Side-chain replacements in a minibinder modelled against a glutaredoxin domain-containing protein

The starting design was a helical, 94-residue minibinder that rested its first, fourth and fifth helices against a glutaredoxin domain-containing protein from Alphaproteobacteria. All structures and binding effects described here were computed, and none was measured.

Target sequence: MPKAILYRMDLPNYTCGYGTAARDLLRQQNYDIEEHILRTRRETDAFKDKHHITTTPLIFIDGAKIGGFTDLKKHLKAKKPNTKRFWKR

Starting binder: SYKITEEEQEFLDLLIEYIEKLYSKNEEDKKEAQKLFKKLERDFGGSSPEIAKLLKEVKEASKKYKDFDEIMHYAVSRYPKLFNAFFAALNEDD

The predicted pose of the binder on its target:
Amino acid sequence: MPKAILYRMDLPNYTCGYGTAARDLLRQQNYDIEEHILRTRRETDAFKDKHHITTTPLIFIDGAKIGGFTDLKKHLKAKKPNTKRFWKR
Amino acid sequence: SYKITEEEQEFLDLLIEYIEKLYSKNEEDKKEAQKLFKKLERDFGGSSPEIAKLLKEVKEASKKYKDFDEIMHYAVSRYPKLFNAFFAALNEDD
Repeated sequence: MPKAILYRMDLPNYTCGYGTAARDLLRQQNYDIEEHILRTRRETDAFKDKHHITTTPLIFIDGAKIGGFTDLKKHLKAKKPNTKRFWKR
Repeated sequence: SYKITEEEQEFLDLLIEYIEKLYSKNEEDKKEAQKLFKKLERDFGGSSPEIAKLLKEVKEASKKYKDFDEIMHYAVSRYPKLFNAFFAALNEDD
């Protein structure tokens, strides 16, 4: 199975919807997922500063940085070049 | 149970892009955020009362909240059915 690393935010009163969508898409595509959950604002802010990102999730596939959910979808579409194009974030 | 419409999906895609660019450290993104807000007003300001209200509330919230996650938490908390349906639809394929 291909390997993915997924960093997503899951606060007590708010879960990042793009993070759960990325997890679900990786599962659908049969990835072995190493999941890292950011459980506080302080932890999330430090992570975003370290990686120079504004939003979560952050996804790596086979050691290469993919980006967020939209980047993941774009990456997976590149493996199927005749797929109907659908613009999403 | 709520099903997101194509208009609502398009609106939320652009609204979230606006918020992301508004809080970007990239100066070009901040300029694009201004263009996106004008597009949102033009294309959705006369839409359903819920869409128009959400757009207005996000603009007001941007004066108060300091980053992307604070605005998103605020918006999702006020419109949970809409945002839950939006996120549930993200992985629907054509």

Binder residues I16, F86, F87 and L90 gathered around target Y18, and N91 reached target A21 and F69. Along helix 4, binder H73 and V76 lay against target Y14, and F68 against target T55. Binder D67 and D69 formed salt bridges with target R41 and K48, respectively. Below, residues belong to the binder unless assigned to the target. Each mutant was built on and compared with the template, the best design up to that point.

Mutant 1. D13G+E20A+S24T replaced E20, which lay against target T55, S24, which grazed target T54, and the noncontacting D13. The predicted effect was negative. A20 scarcely reached target T55, and G13 and T24 made no lasting contact. Reduced packing, or a helix-weakening glycine, may have been responsible.

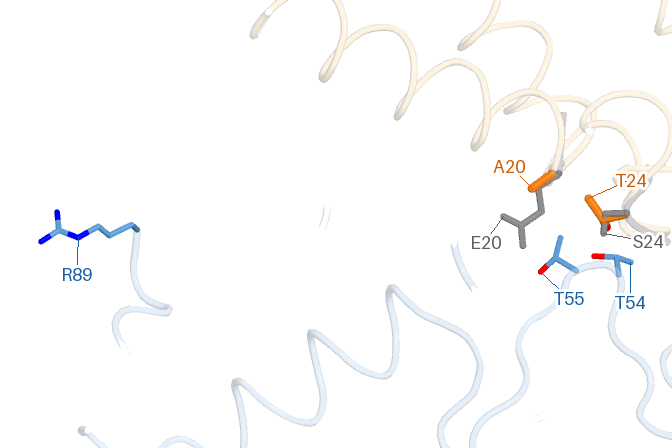
E20A and S24T near target T54 and T55, with old side chains in gray, new ones in orange and target residues in blue. Throughout, dashed lines are the polar contacts of just the one model drawn; a bond that most other predictions lack is treated as absent in the text.

Mutant 2. D13Q+D69Q+L90I changed the free D13, D69 at target M9 and K48, and L90, which met target Y18, A21 and F69. The calculation strongly disfavored it. No reliable binding geometry emerged, perhaps because a salt bridge was removed and β-branched isoleucine fitted the leucine site poorly.

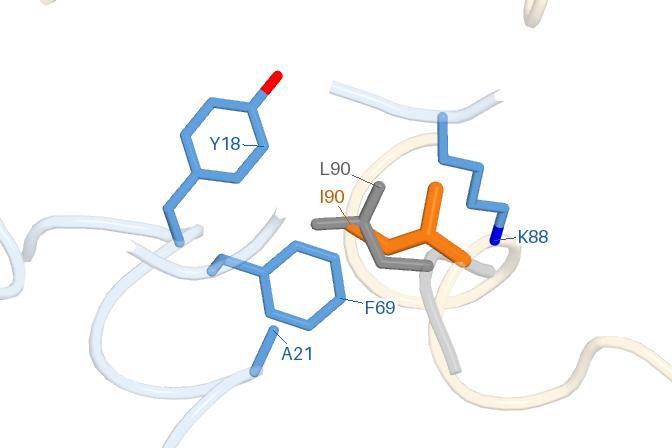
L90I overlaid on the template pose, with target Y18, A21 and F69.

Mutant 3. E20Q+F68A+F86Y+A88R altered both residues against target T55, F86 at target Y18, and the noncontacting A88. The modelled interface deteriorated sharply. Q20 still touched target T55, but A68 did not, and Y86 hydrogen-bonded to target Y18. The new bond apparently could not make up for lost aromatic packing.

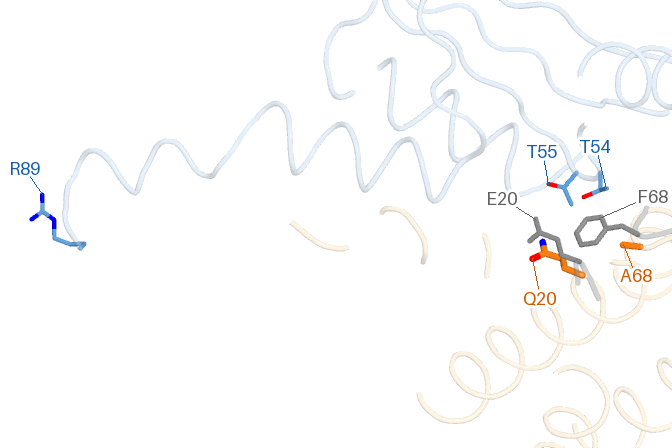
E20Q and F68A beside target T54 and T55.

Mutant 4. F68W+H73G+F86E exchanged three rings: F68 at target T55, H73 at target N13 and Y14, and F86 at target Y18. It was predicted to be very harmful, and the binder could not be placed with confidence. A helical glycine and a charge in the nonpolar cluster were both plausible causes.

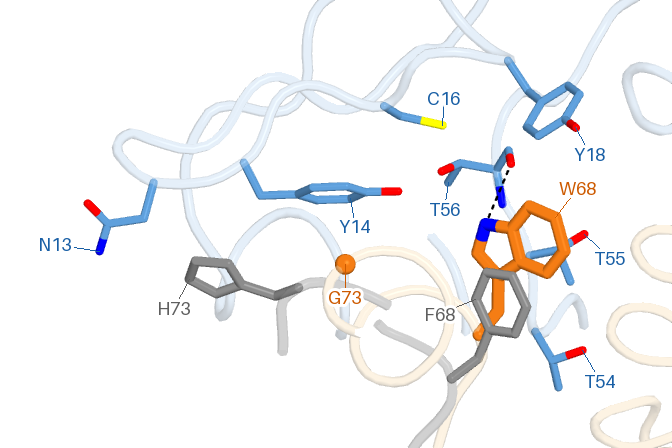
F68W and H73G with target N13, Y14 and T55.

Mutant 5. E17V+K25Q+D67Y+E70K replaced D67, the partner of target R41. K25 and E70 had only brushed target D49 and R41, respectively, and E17 was free. The combination was computed to be unfavorable. The binder shifted, Y67 found no partner, K70 met target N13, and E20 and F68 left target T55. Removing two acids near the target arginine probably loosened this edge.

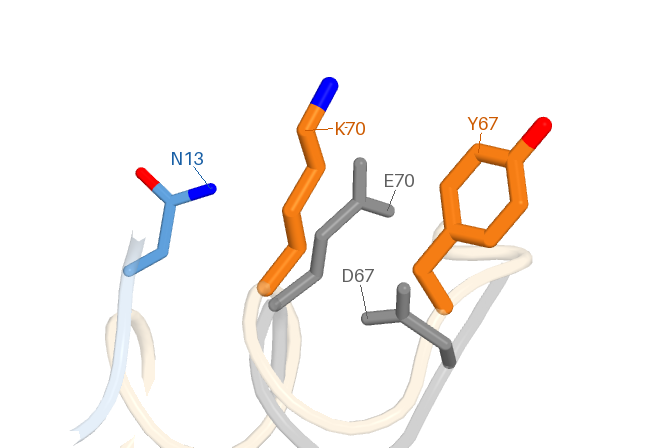
D67Y and E70K near target N13, with the template overlaid on the new pose.

Mutant 6. D67E+F86Y+F87Y+A89Q lengthened the acid paired with target R41, added hydroxyls to both phenylalanines at target Y18, and changed the noncontacting A89. The predicted effect was strongly negative, with no dependable pose. Burying hydroxyls in the cluster may have been costly.

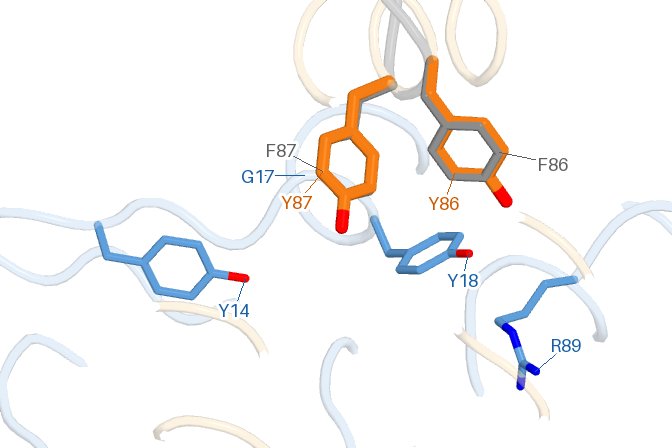
F86Y and F87Y overlaid on the template pose, with target Y14, G17 and Y18.

Mutant 7. D13Y+I16Q+D69Y+H73R changed the free D13, I16 at target Y18, D69 at target M9 and K48, and H73 at target N13 and Y14. It was heavily disfavored by the calculation. Its placement was uncertain, possibly because several contact patches were disturbed together.

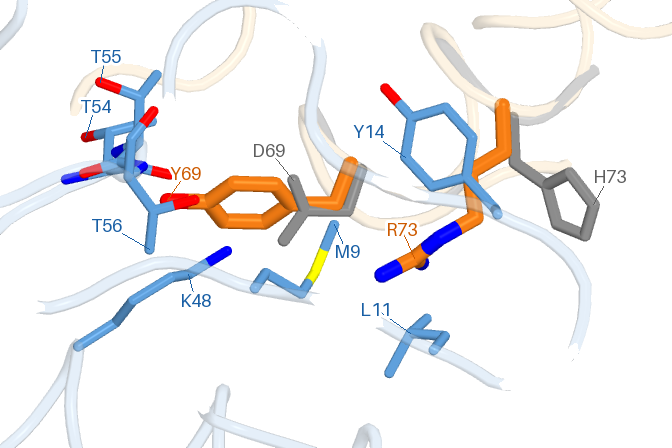
D69Y and H73R overlaid on the template pose, with target M9, Y14 and K48.

Mutant 8. F68A+L90V+D94S shortened F68 at target T55, L90 at target Y18, A21 and F69, and the free terminal residue. The modelled interface deteriorated. In a shifted pose, V90 met target L25, and E20 and D69 gained hydrogen bonds to target T55 and T56. However, V76 and F86 lost target Y14 and Y18, suggesting that the larger side chains had helped seat the binder.

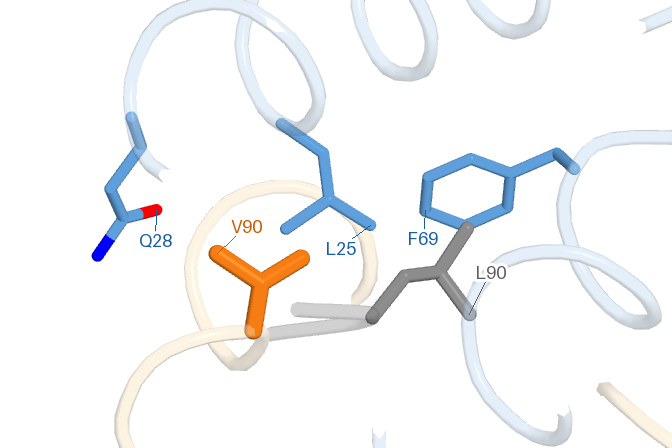
L90V near target L25, Q28 and F69, with the template overlaid on the new pose.

Mutant 9. Q9I+N91I+D94Q changed two noncontacting residues and N91, which touched target F69 and hydrogen-bonded to the backbone of target A21. It was predicted to be harmless but no better, so the template was retained. I91 nestled against target A21, L25 and F69, and Q94 skimmed the target's tail. The added packing may have been offset by loss of the hydrogen bond and of the contacts from F86 to target Y18 and L90 to target A21.

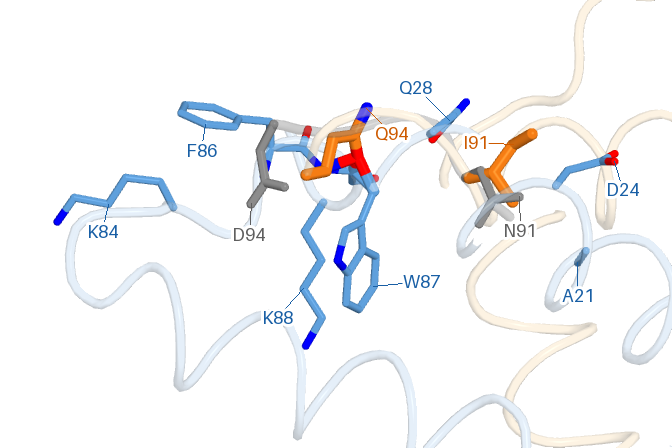
N91I and D94Q with target A21, D24, K84 and W87.

Mutant 10. I16T+S47V+F87H made two neighbors of target Y18 more polar and changed the noncontacting loop residue S47. It was computed to be highly unfavorable. T16 hydrogen-bonded to target Y18 and H87 stayed against it, but the binder moved, separating L90 from that tyrosine and V76 from target Y14. The site appeared to prefer nonpolar neighbors.

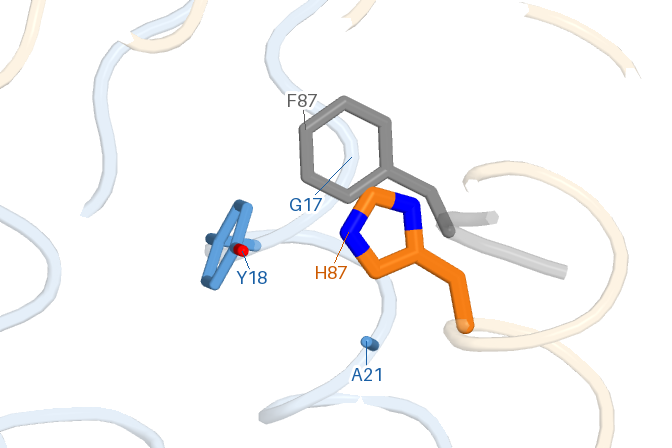
F87H beside target G17, Y18 and A21.

Mutant 11. E6K+L15M+K53S involved positions in helices 1 and 3 with no persistent target contact. The predicted effect was positive, and this mutant became the template. The new residues also stayed clear of the target, so their contacts did not explain the gain.

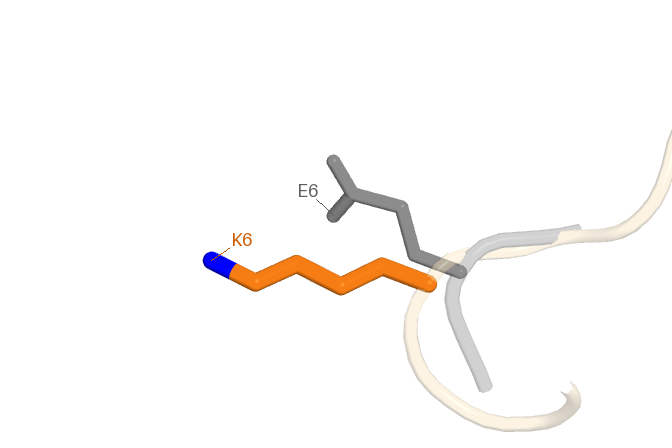
E6K, with no target residue close enough to be drawn.

Mutant 12. K25E+E70K+F86E+F87Q reversed two charges that, in the new template, formed salt bridges with target D49 and R41, and replaced both phenylalanines at target Y18. The calculation strongly disfavored it and gave no trustworthy pose. Charge repulsion and lost aromatic packing could each have contributed.

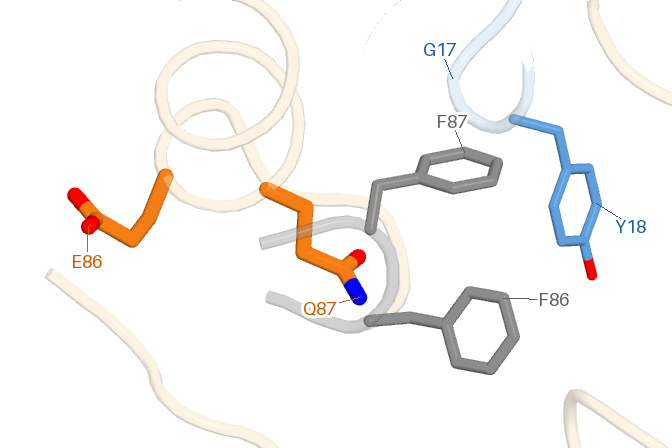
F86E and F87Q overlaid on the template pose, with target G17 and Y18.

Mutant 13. L54I+F86E+N91I changed the noncontacting L54, F86 at target Y18, and N91 at target A21 and F69. It was predicted to be severely harmful, leaving the pose unresolved. Because N91I had been tolerated in mutant 9, the charge at position 86 was the likeliest cause, although L54I was not excluded.

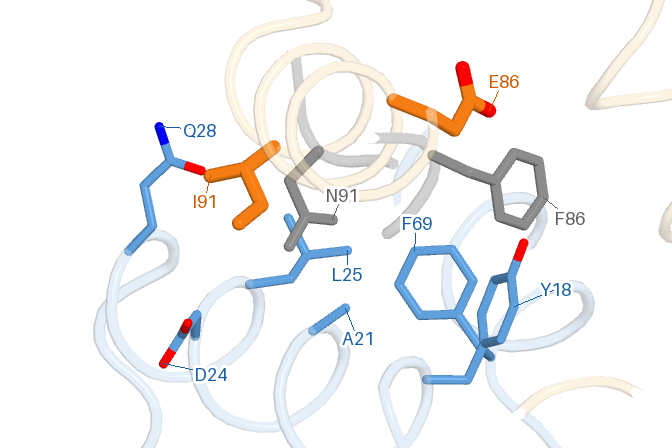
F86E and N91I with target Y18, A21, L25 and F69.

Mutant 14. E70D+V76E+N91I+D94Q altered E70 at target R41, V76 at target Y14, N91 at target A21 and F69, and the free D94. The modelled interface improved, and all four replacements entered the template. D70 kept the salt bridge, and E76 both lay against target Y14 and hydrogen-bonded to it. I91 covered target A21, L25 and F69, while L90 lost target A21. Since N91I and D94Q had brought no net gain in mutant 9, the new hydrogen bond was a plausible contributor, though never tested alone.

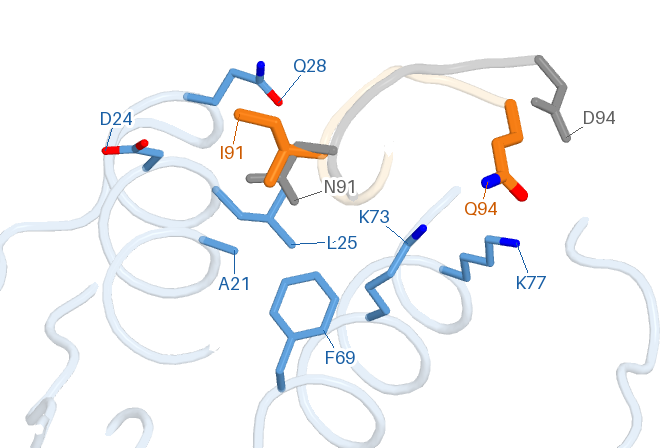
N91I and D94Q with target A21, L25, F69 and K73.

Mutant 15. E76R+F86M+L90F+I91L replaced E76 at target Y14 and three helix 5 residues that together covered target Y18, A21, L25 and F69. The predicted effect was large and negative. R76 and M86 made only glancing contacts, F90 met target L25, F69 and K73, and L91 moved to target D24, L25 and Q28. The salt bridges of K25 and D67 were lost in the shift. Shape may therefore have mattered as well as hydrophobicity, although the charge reversal at position 76 confounded this reading.

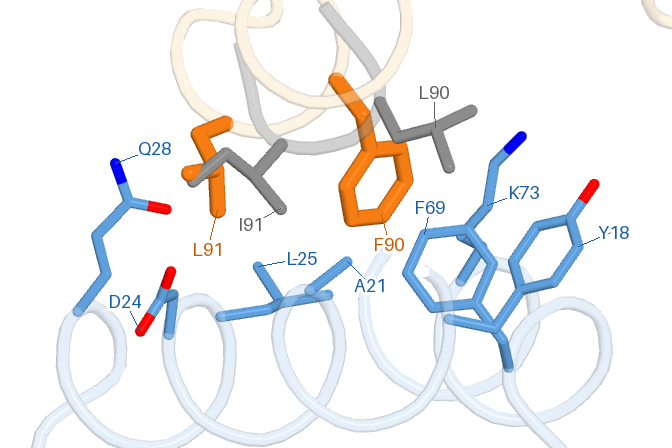
L90F and I91L with target Y18, D24, L25, Q28 and F69.

Mutant 16. I16T+F86E+L90V changed three residues surrounding target Y18, of which L90 also met target F69 and K73. It was computed to be very unfavorable. The binder slid, leaving T16 only brushing target Y18, E86 marginally touching target K73, and V90 against target L25 and F69. The smaller or more polar side chains probably failed to hold the tyrosine as before.

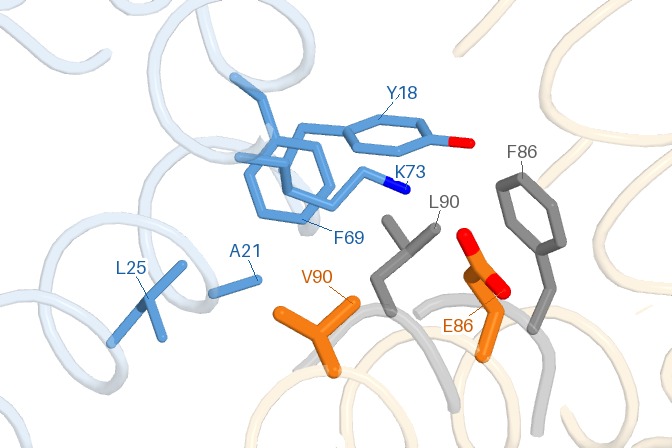
F86E and L90V with target Y18, L25, F69 and K73.

The best design overall was mutant 14, which carried E6K+L15M+K53S+E70D+V76E+N91I+D94Q. The calculation favored it over the start and modelled its interface with confidence.

Final binder: SYKITKEEQEFLDLMIEYIEKLYSKNEEDKKEAQKLFKKLERDFGGSSPEIASLLKEVKEASKKYKDFDDIMHYAESRYPKLFNAFFAALIEDQ

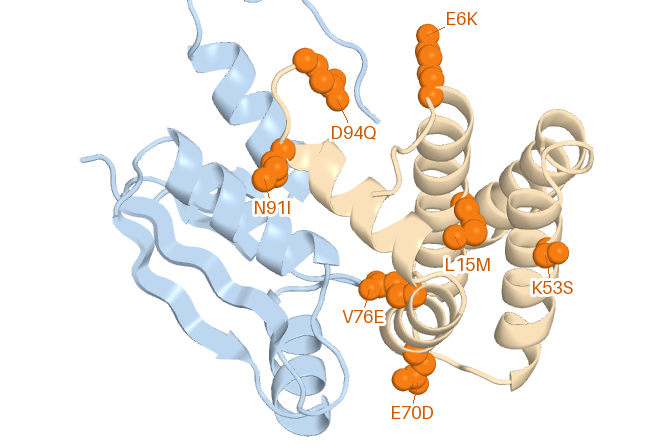
The final complex, with the target in pale blue, the binder in pale orange and side chains that differ from the start as orange spheres.

Taken together, the predictions favored a nonpolar cluster of I16, F86, F87 and L90 around target Y18, with isoleucine accommodated at position 91 against target A21, L25 and F69. On helix 4, they favored phenylalanine at 68 against target T55, histidine at 73 against target N13 and Y14, and a glutamate at 76 able both to pack and to hydrogen-bond with target Y14. The preferred designs also kept E20 against target T55, acids at 67, 69 and 70 facing target R41 and K48, and K25 facing target D49. Changes to avoid, according to the predictions, were polar or charged replacements around target Y18, any of the tested substitutes for F86, reshaping of F68 or L90, and removal or reversal of the paired charges. Because every mutant combined several replacements, these preferences for single positions remained inferences.